Q: The target is a 2Fe-2S iron-sulfur cluster binding domain-containing protein from Alphaproteobacteria: MVRVIFVEPDGTERNVEAEVGHSLMEAALRHGIDAIRADCGGGCSCATCHVHVDPAWRNRLPSLGETEDLMLEFVEGRDEHSRLSCQIDVSAELDGLTVKLSEEQR

The starting antibody Fv is: VH: QITLKESGPTLVKPTQTLTLTCTVSGFSLSNARMHWIRQPPGKALEWLGVISRLGKTFYNAAFMSRLTITKDNSKNQVVLTMNNMDPVDTATYYCARTPEFGLYFEYWGQGTLVTVSS VL: DIQMTQSPSSLSASVGDRVTITCKASQDIRYELAWYQQKPGKAPKLLIYDASLRYTGVPDRFSGSGYGTDFTFTISSLQPEDIATYFCQQTRELPLTFGQGTKLEIK

Structure prediction before any mutation:
């Protein structure tokens, strides 16, 4: 179990205990993070799992893969910190990870 | 109405370069991901590659050295180029479109059979 | 690469029968699976996406289920027009990969 902080668009911080070996999106869903709807069920196929990684964590995550990069092209509000939470597997190295949730997904 | 149509030669000789064109209508190519997929006779479908809406390409590693996908948004065309064709490359070639969010193929061209033989 | 293995490779059934086809992924793909119908000489037609969701216009007799590595496609009451080859496809990651297909015939 590692601790992940989801920052809602209004600045509210949601501390989540995330199970190692599951996706960041799955951790969010298990804890009722409503801003992540996961309409595609983790298929790397929707914007509803889009998060902005805190800049302090930018270089500490696994590299952006081809599939994730391809899907992020359709995401409104993509920036250099954008990731799809369904593509981030929780590991011990991510303890304390902070991500900001997007205000609205398509 | 969304349509996709493959066109190009149906017979090529070994070592030649195959060029196929997918012409689309009913949507803007600048807002779509376009894929090429082939099916050897009696065998499974093989994904060849994709060109993103912004023109970025990703190829199946098995074909990467011989494969180029390009597009022209103004002509509604996506072009597959495959070098050094071999008889094992005989297949029906399809272009296909995934939705904005998803990697399943909701629209397919009719396909074009390409035979590679002497 | 994620490999997809279908079974059976072919089957025969009577009109009205319940038909089941399975697909196994070589690694966890969660719900990220699609099913296609392909009639001879035609392009594949999407039936099911995200393991269980019917695509627009697909009859209710077609259904899918599964999560992780083991997936099932079912035709609840076989119709004559359902003669075709059926394929699964994982939609989780590039390269996209397909099952080898199941040829379905009517007795």
């Amino acid at each position: 179990m590692v601790r992940v902080i989801f920052v809602e668009p209004d600045g509210t911080e949601r501390n989540v205990e995330a199970e190692v070996g599951h996706s960041l999106m799955e951790a969010a869903l298990r804890h009722g993070i409503d801003a992540i709807r996961a309409d595609c069920g983790g298929g790397c196929s929707c914007a509803t799992c889009h998060v902005h990684v805190d800049p302090a964590w930018r270089n500490r995550l696994p590299s952006l893969g081809e599939t994730e990069d391809l899907m992020l092209e359709f995401v409104e509000g993509r920036d250099e910190h954008s990731r799809l939470s369904c593509q981030i597997d929780v590991s011990a190295e991510l303890d304390g990870l902070t991500v900001k949730l997007s205000e609205e997904q398509r | 109405q969304i349509t996709l149509k493959e066109s190009g030669p149906t017979l090529v000789k070994p070592t030649q370069t195959l060029t196929l064109t997918c012409t689309v209508s009913g949507f803007s190519l600048s807002n779509a991901r376009m894929h090429w997929i082939r099916q050897p006779p009696g065998k499974a479908l093989e994904w060849l590659g994709v060109i993103s809406r912004l023109g970025k390409t990703f190829y199946n590693a098995a074909f990467m050295s011989r494969l180029t996908i390009t597009k022209d948004n103004s002509k509604n065309q996506v072009v597959l180029t495959m070098n050094n064709m071999d008889p094992v490359d005989t297949a029906t070639y399809y272009c296909a479109r995934t939705p904005e969010f998803g990697l399943y193929f909701e629209y397919w061209g009719q396909g074009t059979l390409v035979t590679v033989s002497s | 690469d994620i490999q997809m293995t279908q079974s059976p490779s072919s089957l025969s059934a009577s009109v009205g029968d319940r038909v089941t086809i399975t697909c196994k992924a070589s690694q966890d793909i969660r719900y990220e699976l699609a099913w296609y119908q392909q009639k001879p000489g035609k392009a594949p037609k999407l039936l099911i996406y995200d393991a269980s969701l019917r695509y627009t216009g697909v009859p209710d007799r077609f259904s899918g289920s599964g999560y992780g590595t083991d997936f099932t496609f079912t035709i609840s009451s076989l119709q004559p027009e359902d003669i075709a080859t059926y394929f699964c496809q994982q939609t989780r990651e590039l390269p996209l990969t397909f099952g080898q297909g199941t040829k379905l015939e009517i007795k």

How does it sit?

A: The structures and outcomes here are unverified predictions, computed rather than measured. Numbering runs sequentially along each chain.

Heavy-chain R33 rests against target L70, M71 and F74, while heavy-chain F101 covers target S45, C46, A47, M71 and F74. Heavy-chain S52, R53 and K56 make polar contacts around target D69 and E73, and light-chain L94 meets target E66 and T67.

Q: How would you classify the effect on binding of heavy-chain N31→D and K56→G with light-chain R30→N?

A: Decreased, by prediction. Glycine cannot keep the lysine's salt bridge to target D69, a plausible cost, but the variant has no reliable pose and the substitutions cannot be separated. The start remains the incumbent, the best design so far.

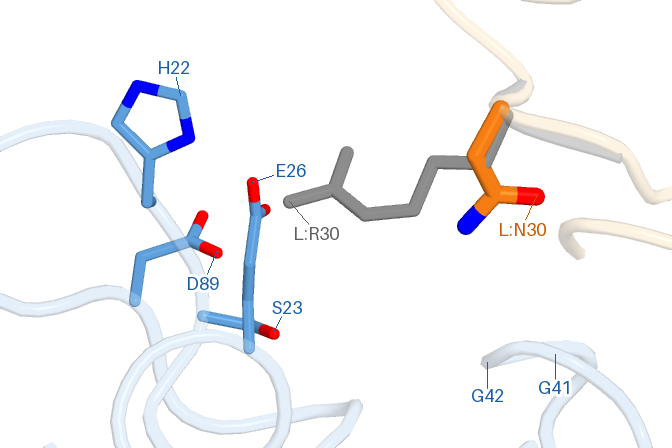
Light-chain R30→N overlaid on the earlier pose near target S23, E26 and D89, with the old side chain gray, the new orange and target residues blue. Each close-up shows one of several predicted models, with close polar atoms joined by dashes; the text follows the consensus of the predictions, so the two can differ.

Q: I only want variants that improve binding. Does light-chain L94→Y qualify?

A: It doesn't; predicted binding goes down. Leucine fits against target E66 and T67, its backbone hydrogen-bonding to T67. Tyrosine may be too bulky, though its placement is uncertain.

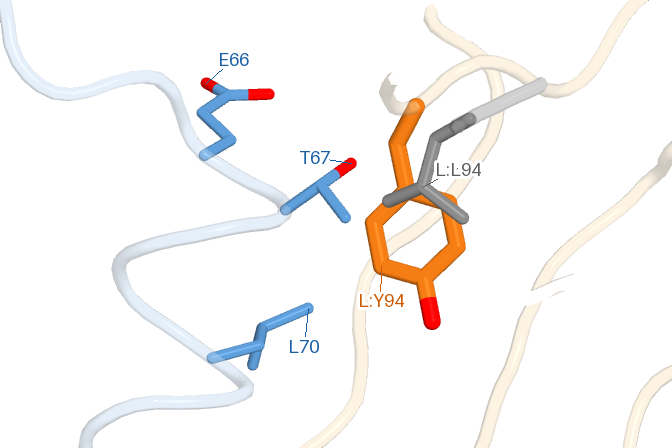
Light-chain L94→Y beside target E66, T67 and L70.

Q: If built, would heavy-chain S52→K and F58→N with light-chain R92→S beat the incumbent?

A: Probably not; it is predicted to fall short. This replaces the hydroxyl that bonds to target E73 and the ring lying on target E66 and L70. Either could matter, but no dependable pose shows the new contacts.

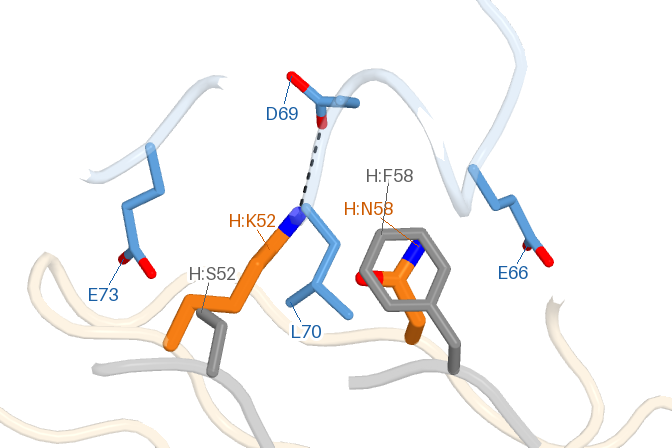
Heavy-chain S52→K and F58→N near target E66, L70 and E73.

Q: Is heavy-chain F58→L with light-chain R30→K and E93→D going to bind worse?

A: Yes, worse, as modelled. Leucine may cover target E66 and L70 less well than phenylalanine, whereas both original light-chain residues only graze the target. Without a trustworthy pose, that remains an inference.

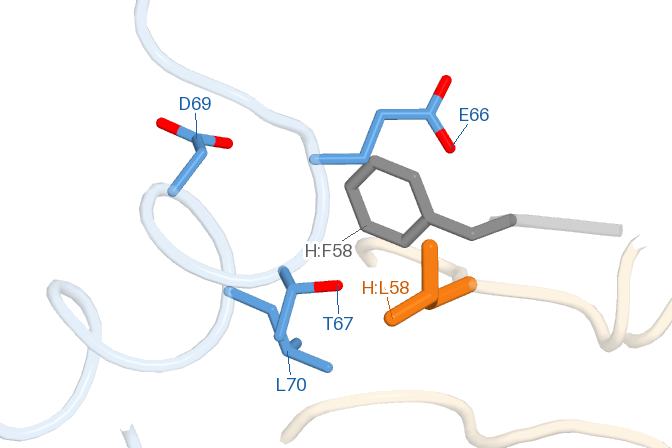
Heavy-chain F58→L near target E66 and L70.

Q: Is binding increased, decreased or unchanged by heavy-chain R33→W and G102→L with light-chain R30→K?

A: Essentially unchanged in the prediction, so the incumbent stays. Tryptophan covers target L70, M71 and F74 as arginine does. Leucine gains contact with target S45 while heavy-chain F101 loses it, and the lysine only brushes target G21.

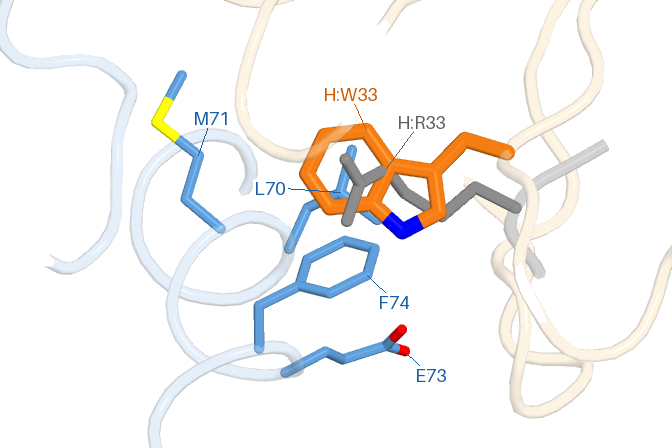
Heavy-chain R33→W beside target L70, M71 and F74.

Q: Does light-chain R30→K alone qualify as an improvement?

A: It qualifies; predicted binding goes up, making this the incumbent. In CDR-L1, arginine skims target S23, E26 and D89. Lysine forms a salt bridge with D89, hydrogen-bonds to the target's G21 backbone and lies against its H22 and S23, suggesting that the shorter cation fits better. Heavy-chain G102 also gains a backbone hydrogen bond with target C44, and light-chain D50 bonds to target S45.

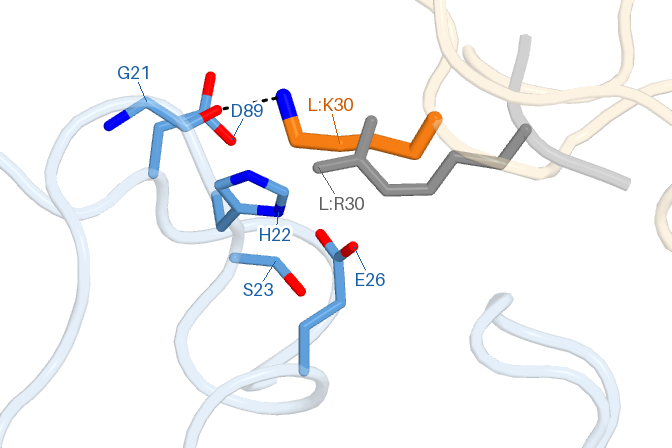
Light-chain R30→K among target G21, H22, S23 and D89.

Q: Would light-chain R92→H beat that incumbent?

A: Probably not; expected binding is weaker. In the incumbent, this CDR-L3 arginine pairs with target D89 and hydrogen-bonds to the target's C86 backbone. Histidine, shorter and mostly neutral, loses both and merely grazes target T67.

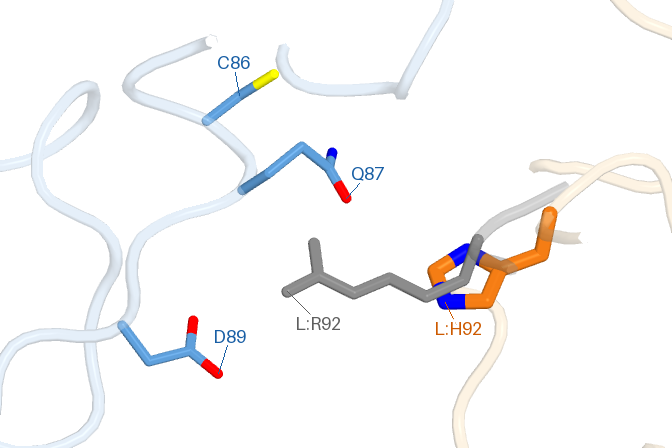
Light-chain R92→H near target C86, Q87 and D89.

Q: Will light-chain K30→N bind worse?

A: Yes, it is predicted to. Asparagine gives up the lysine's contacts with target G21, H22, S23 and D89, scarcely reaching target G42. It probably lacks both the length and the charge.

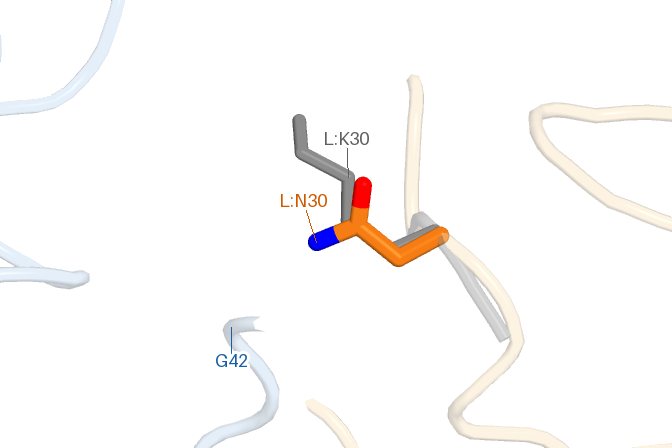
Light-chain K30→N near target G42, with the old binder overlaid on the new pose.

Q: How would you classify heavy-chain E100→W and G102→W with light-chain D50→L?

A: Predicted binding is greatly decreased. The original residues respectively touch target F74, bond to the target's C44 backbone and bond to target S45. Two tryptophans may crowd CDR-H3, and leucine's side chain cannot hydrogen-bond, but the variant cannot be placed reliably.

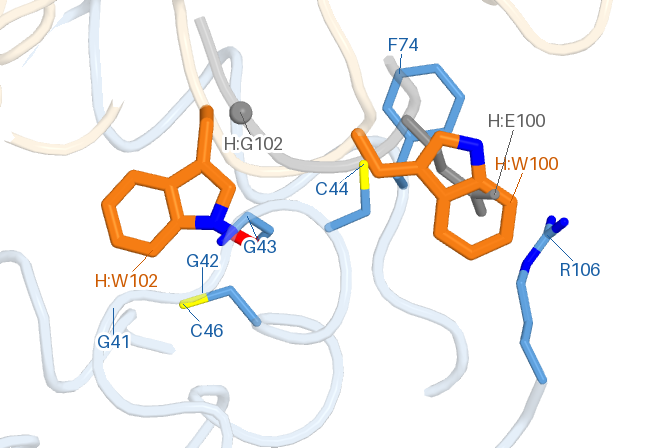
Heavy-chain G102→W and E100→W near target C44, F74 and R106.

Q: Does light-chain E93→D make the cut?

A: It doesn't; computed binding is flat. Aspartate turns a glancing contact with target T67 into a hydrogen bond, but light-chain L94 stops packing there, perhaps cancelling the gain.

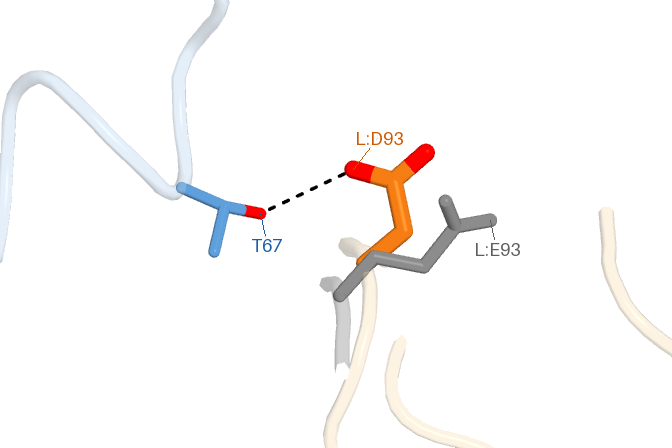
Light-chain E93→D beside target T67.

Q: Would heavy-chain L54→P and Y104→T with light-chain K30→T outdo the incumbent?

A: Probably not; it is predicted to fall far short. Threonine cannot keep the lysine's salt bridge to target D89, and proline may distort CDR-H2 where leucine meets target E73. No clear pose emerges to settle the cause.

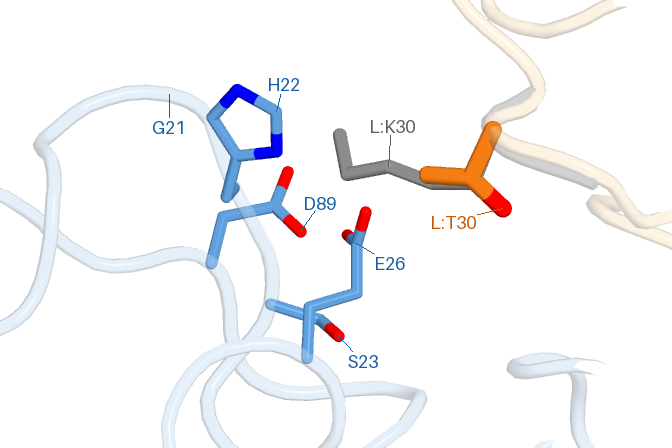
Light-chain K30→T overlaid on the earlier pose near target G21, H22 and D89.

Q: Is heavy-chain E100→V going to bind worse?

A: No, about equally, by prediction, and glutamate stays. Both side chains lean on target F74, so that contact seems not to need a charge.

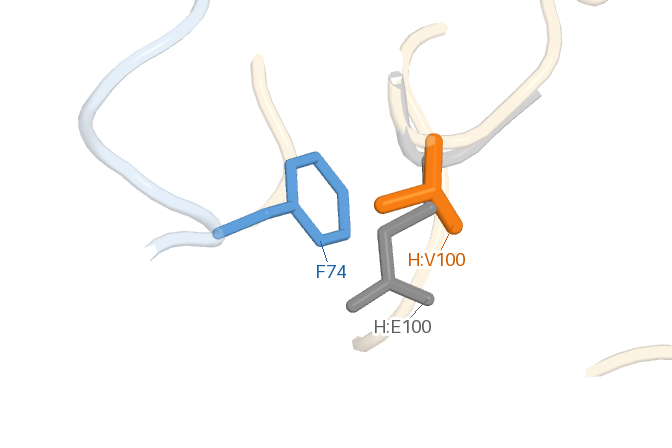
Heavy-chain E100→V beside target F74.

Q: What is the effect of heavy-chain R33→M and K56→R with light-chain Y49→F?

A: Predicted binding is increased, and all three carry forward. Where lysine pairs only with target D69, arginine's broader charged group bridges D69 and E73 and bonds to the D69 backbone, despite nearing the positive target R78. Methionine keeps the packing against target L70 and F74, and the framework phenylalanine, like tyrosine, hardly touches target S45. No single substitution can take the credit.

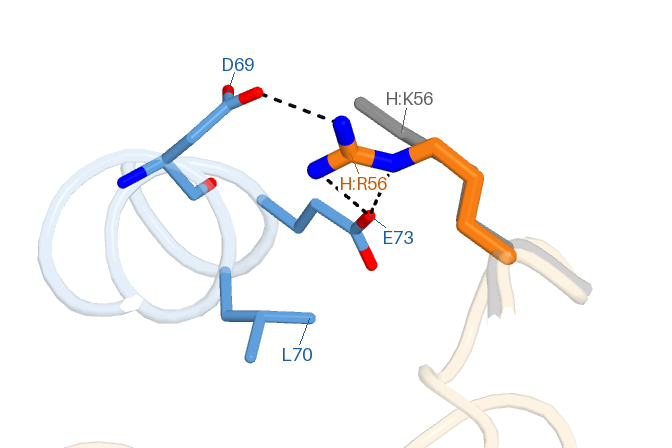
Heavy-chain K56→R near target D69, L70 and E73.

Q: Does heavy-chain S52→T and Y104→P with light-chain E93→D qualify?

A: It doesn't; predicted binding drops sharply. Threonine keeps the hydrogen bond to target E73 and aspartate adds one to target T67, but the pose shifts, and heavy-chain R53 and R56 lose their bonds to the target backbone. Proline loses tyrosine's faint contact with target S45 and may reshape CDR-H3, though its role is not isolated.

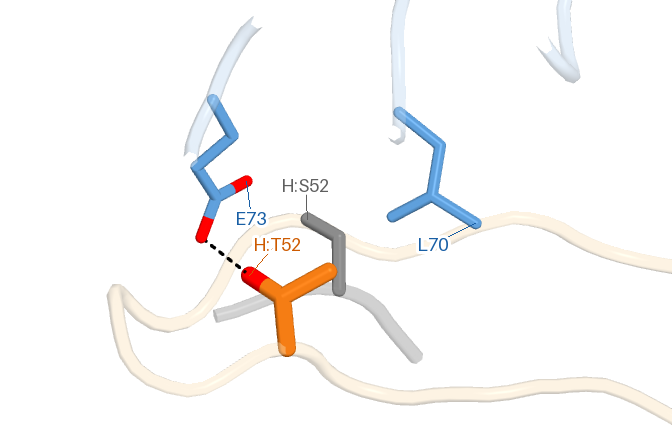
Heavy-chain S52→T beside target L70 and E73.

Q: If built, would heavy-chain N31→V beat the incumbent?

A: Probably not; they are modelled as about even, so asparagine stays. Either CDR-H1 residue only skims target F74. Two polar contacts lapse elsewhere without evident cost.

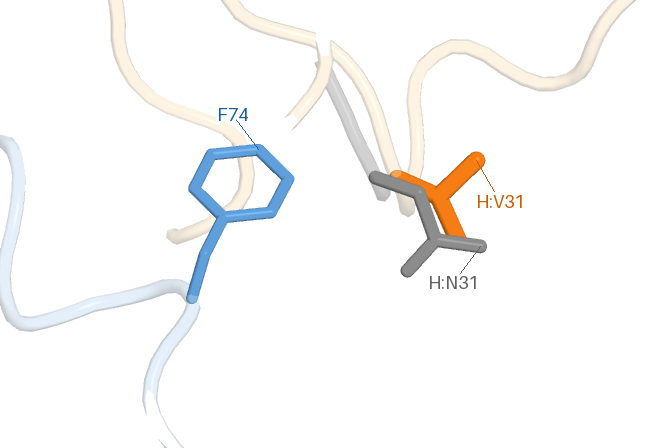
Heavy-chain N31→V near target F74.

Q: Will heavy-chain L103→M bind worse?

A: No, better, according to the prediction, and it becomes the incumbent. Leucine touches target T67, while the longer, flexible methionine also reaches target L70. Heavy-chain F101 gains target L84, and light-chain L94 settles against target E66 and T67, suggesting a snugger fit overall.

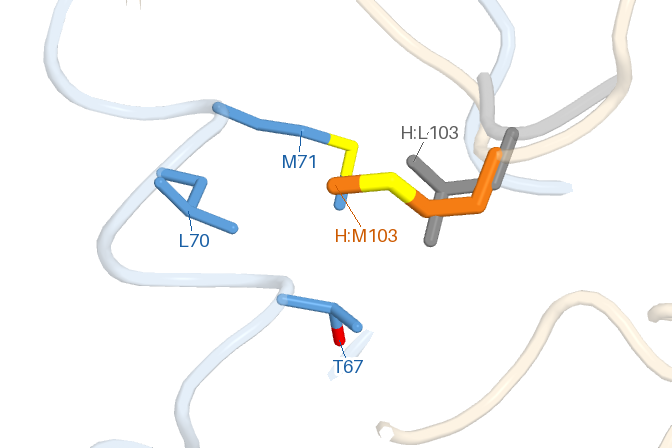
Heavy-chain L103→M beside target T67, L70 and M71.

Q: How would you classify light-chain L94→W?

A: Expected binding is greatly decreased. Tryptophan keeps target E66 and T67 and adds L70, but heavy-chain F58 loses its hold on that leucine and light-chain E32 loses a hydrogen bond to target Q87. As with tyrosine here, bulk may be the trouble.

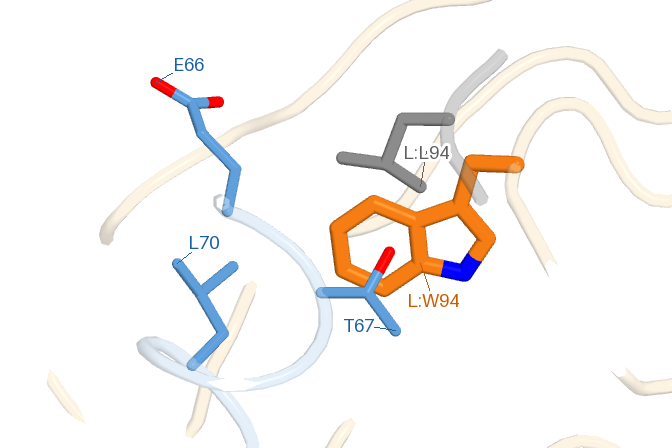
Light-chain L94→W beside target E66, T67 and L70.

Q: Does heavy-chain L54→Y count as an improvement?

A: It doesn't; predicted binding is flat. Tyrosine still rests on target E73, although this position's backbone hydrogen bond to it is lost.

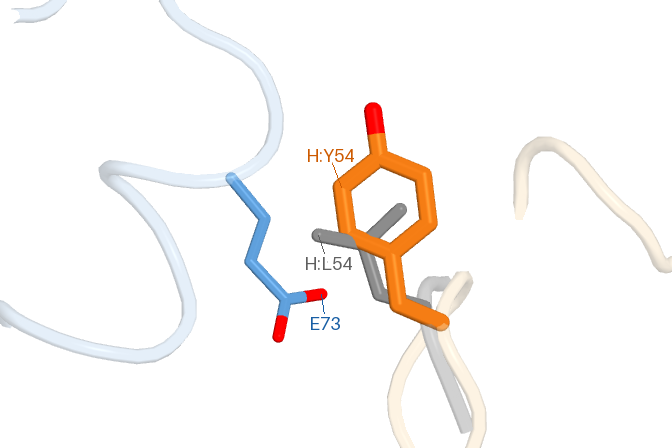
Heavy-chain L54→Y beside target E73.

Q: Which design is best overall?

A: The one carrying heavy-chain R33→M, K56→R and L103→M with light-chain R30→K and Y49→F: VH: QITLKESGPTLVKPTQTLTLTCTVSGFSLSNAMMHWIRQPPGKALEWLGVISRLGRTFYNAAFMSRLTITKDNSKNQVVLTMNNMDPVDTATYYCARTPEFGMYFEYWGQGTLVTVSS VL: DIQMTQSPSSLSASVGDRVTITCKASQDIKYELAWYQQKPGKAPKLLIFDASLRYTGVPDRFSGSGYGTDFTFTISSLQPEDIATYFCQQTRELPLTFGQGTKLEIK

It is predicted to bind far better than the start, with moderate confidence in its modelled interface.

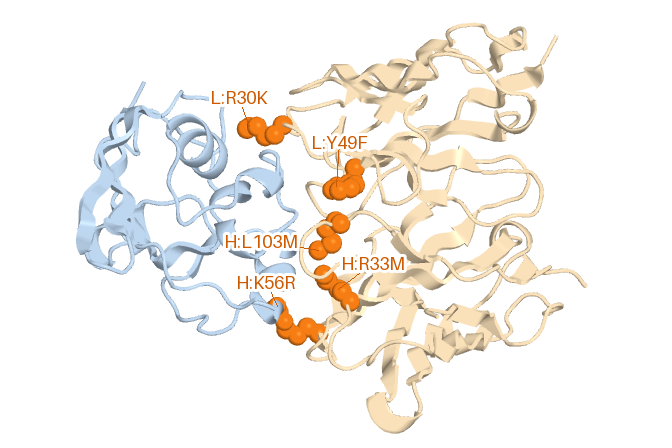
The final complex, with the target pale blue, the binder pale orange and side chains differing from the start as orange spheres.

Q: What does this target want from a binder?

A: The predictions favor hydrophobic cover over target T67, L70, M71 and F74, supplied by heavy-chain M33, F58, F101 and M103 and light-chain L94. They also favor well-placed cations at acidic sites: heavy-chain R56 at target D69 and E73, and light-chain K30 and R92 at target D89. Hydrogen bonds complete the fit, from heavy-chain S52 and R53 to target E73, heavy-chain G102 to target C44, and light-chain D50 to target S45.

They disfavor large aromatics at light-chain 94 and shorter, neutral residues at light-chain 30 and 92. Replacing heavy-chain S52, F58 or Y104 looks risky too, though that evidence comes only from combined substitutions.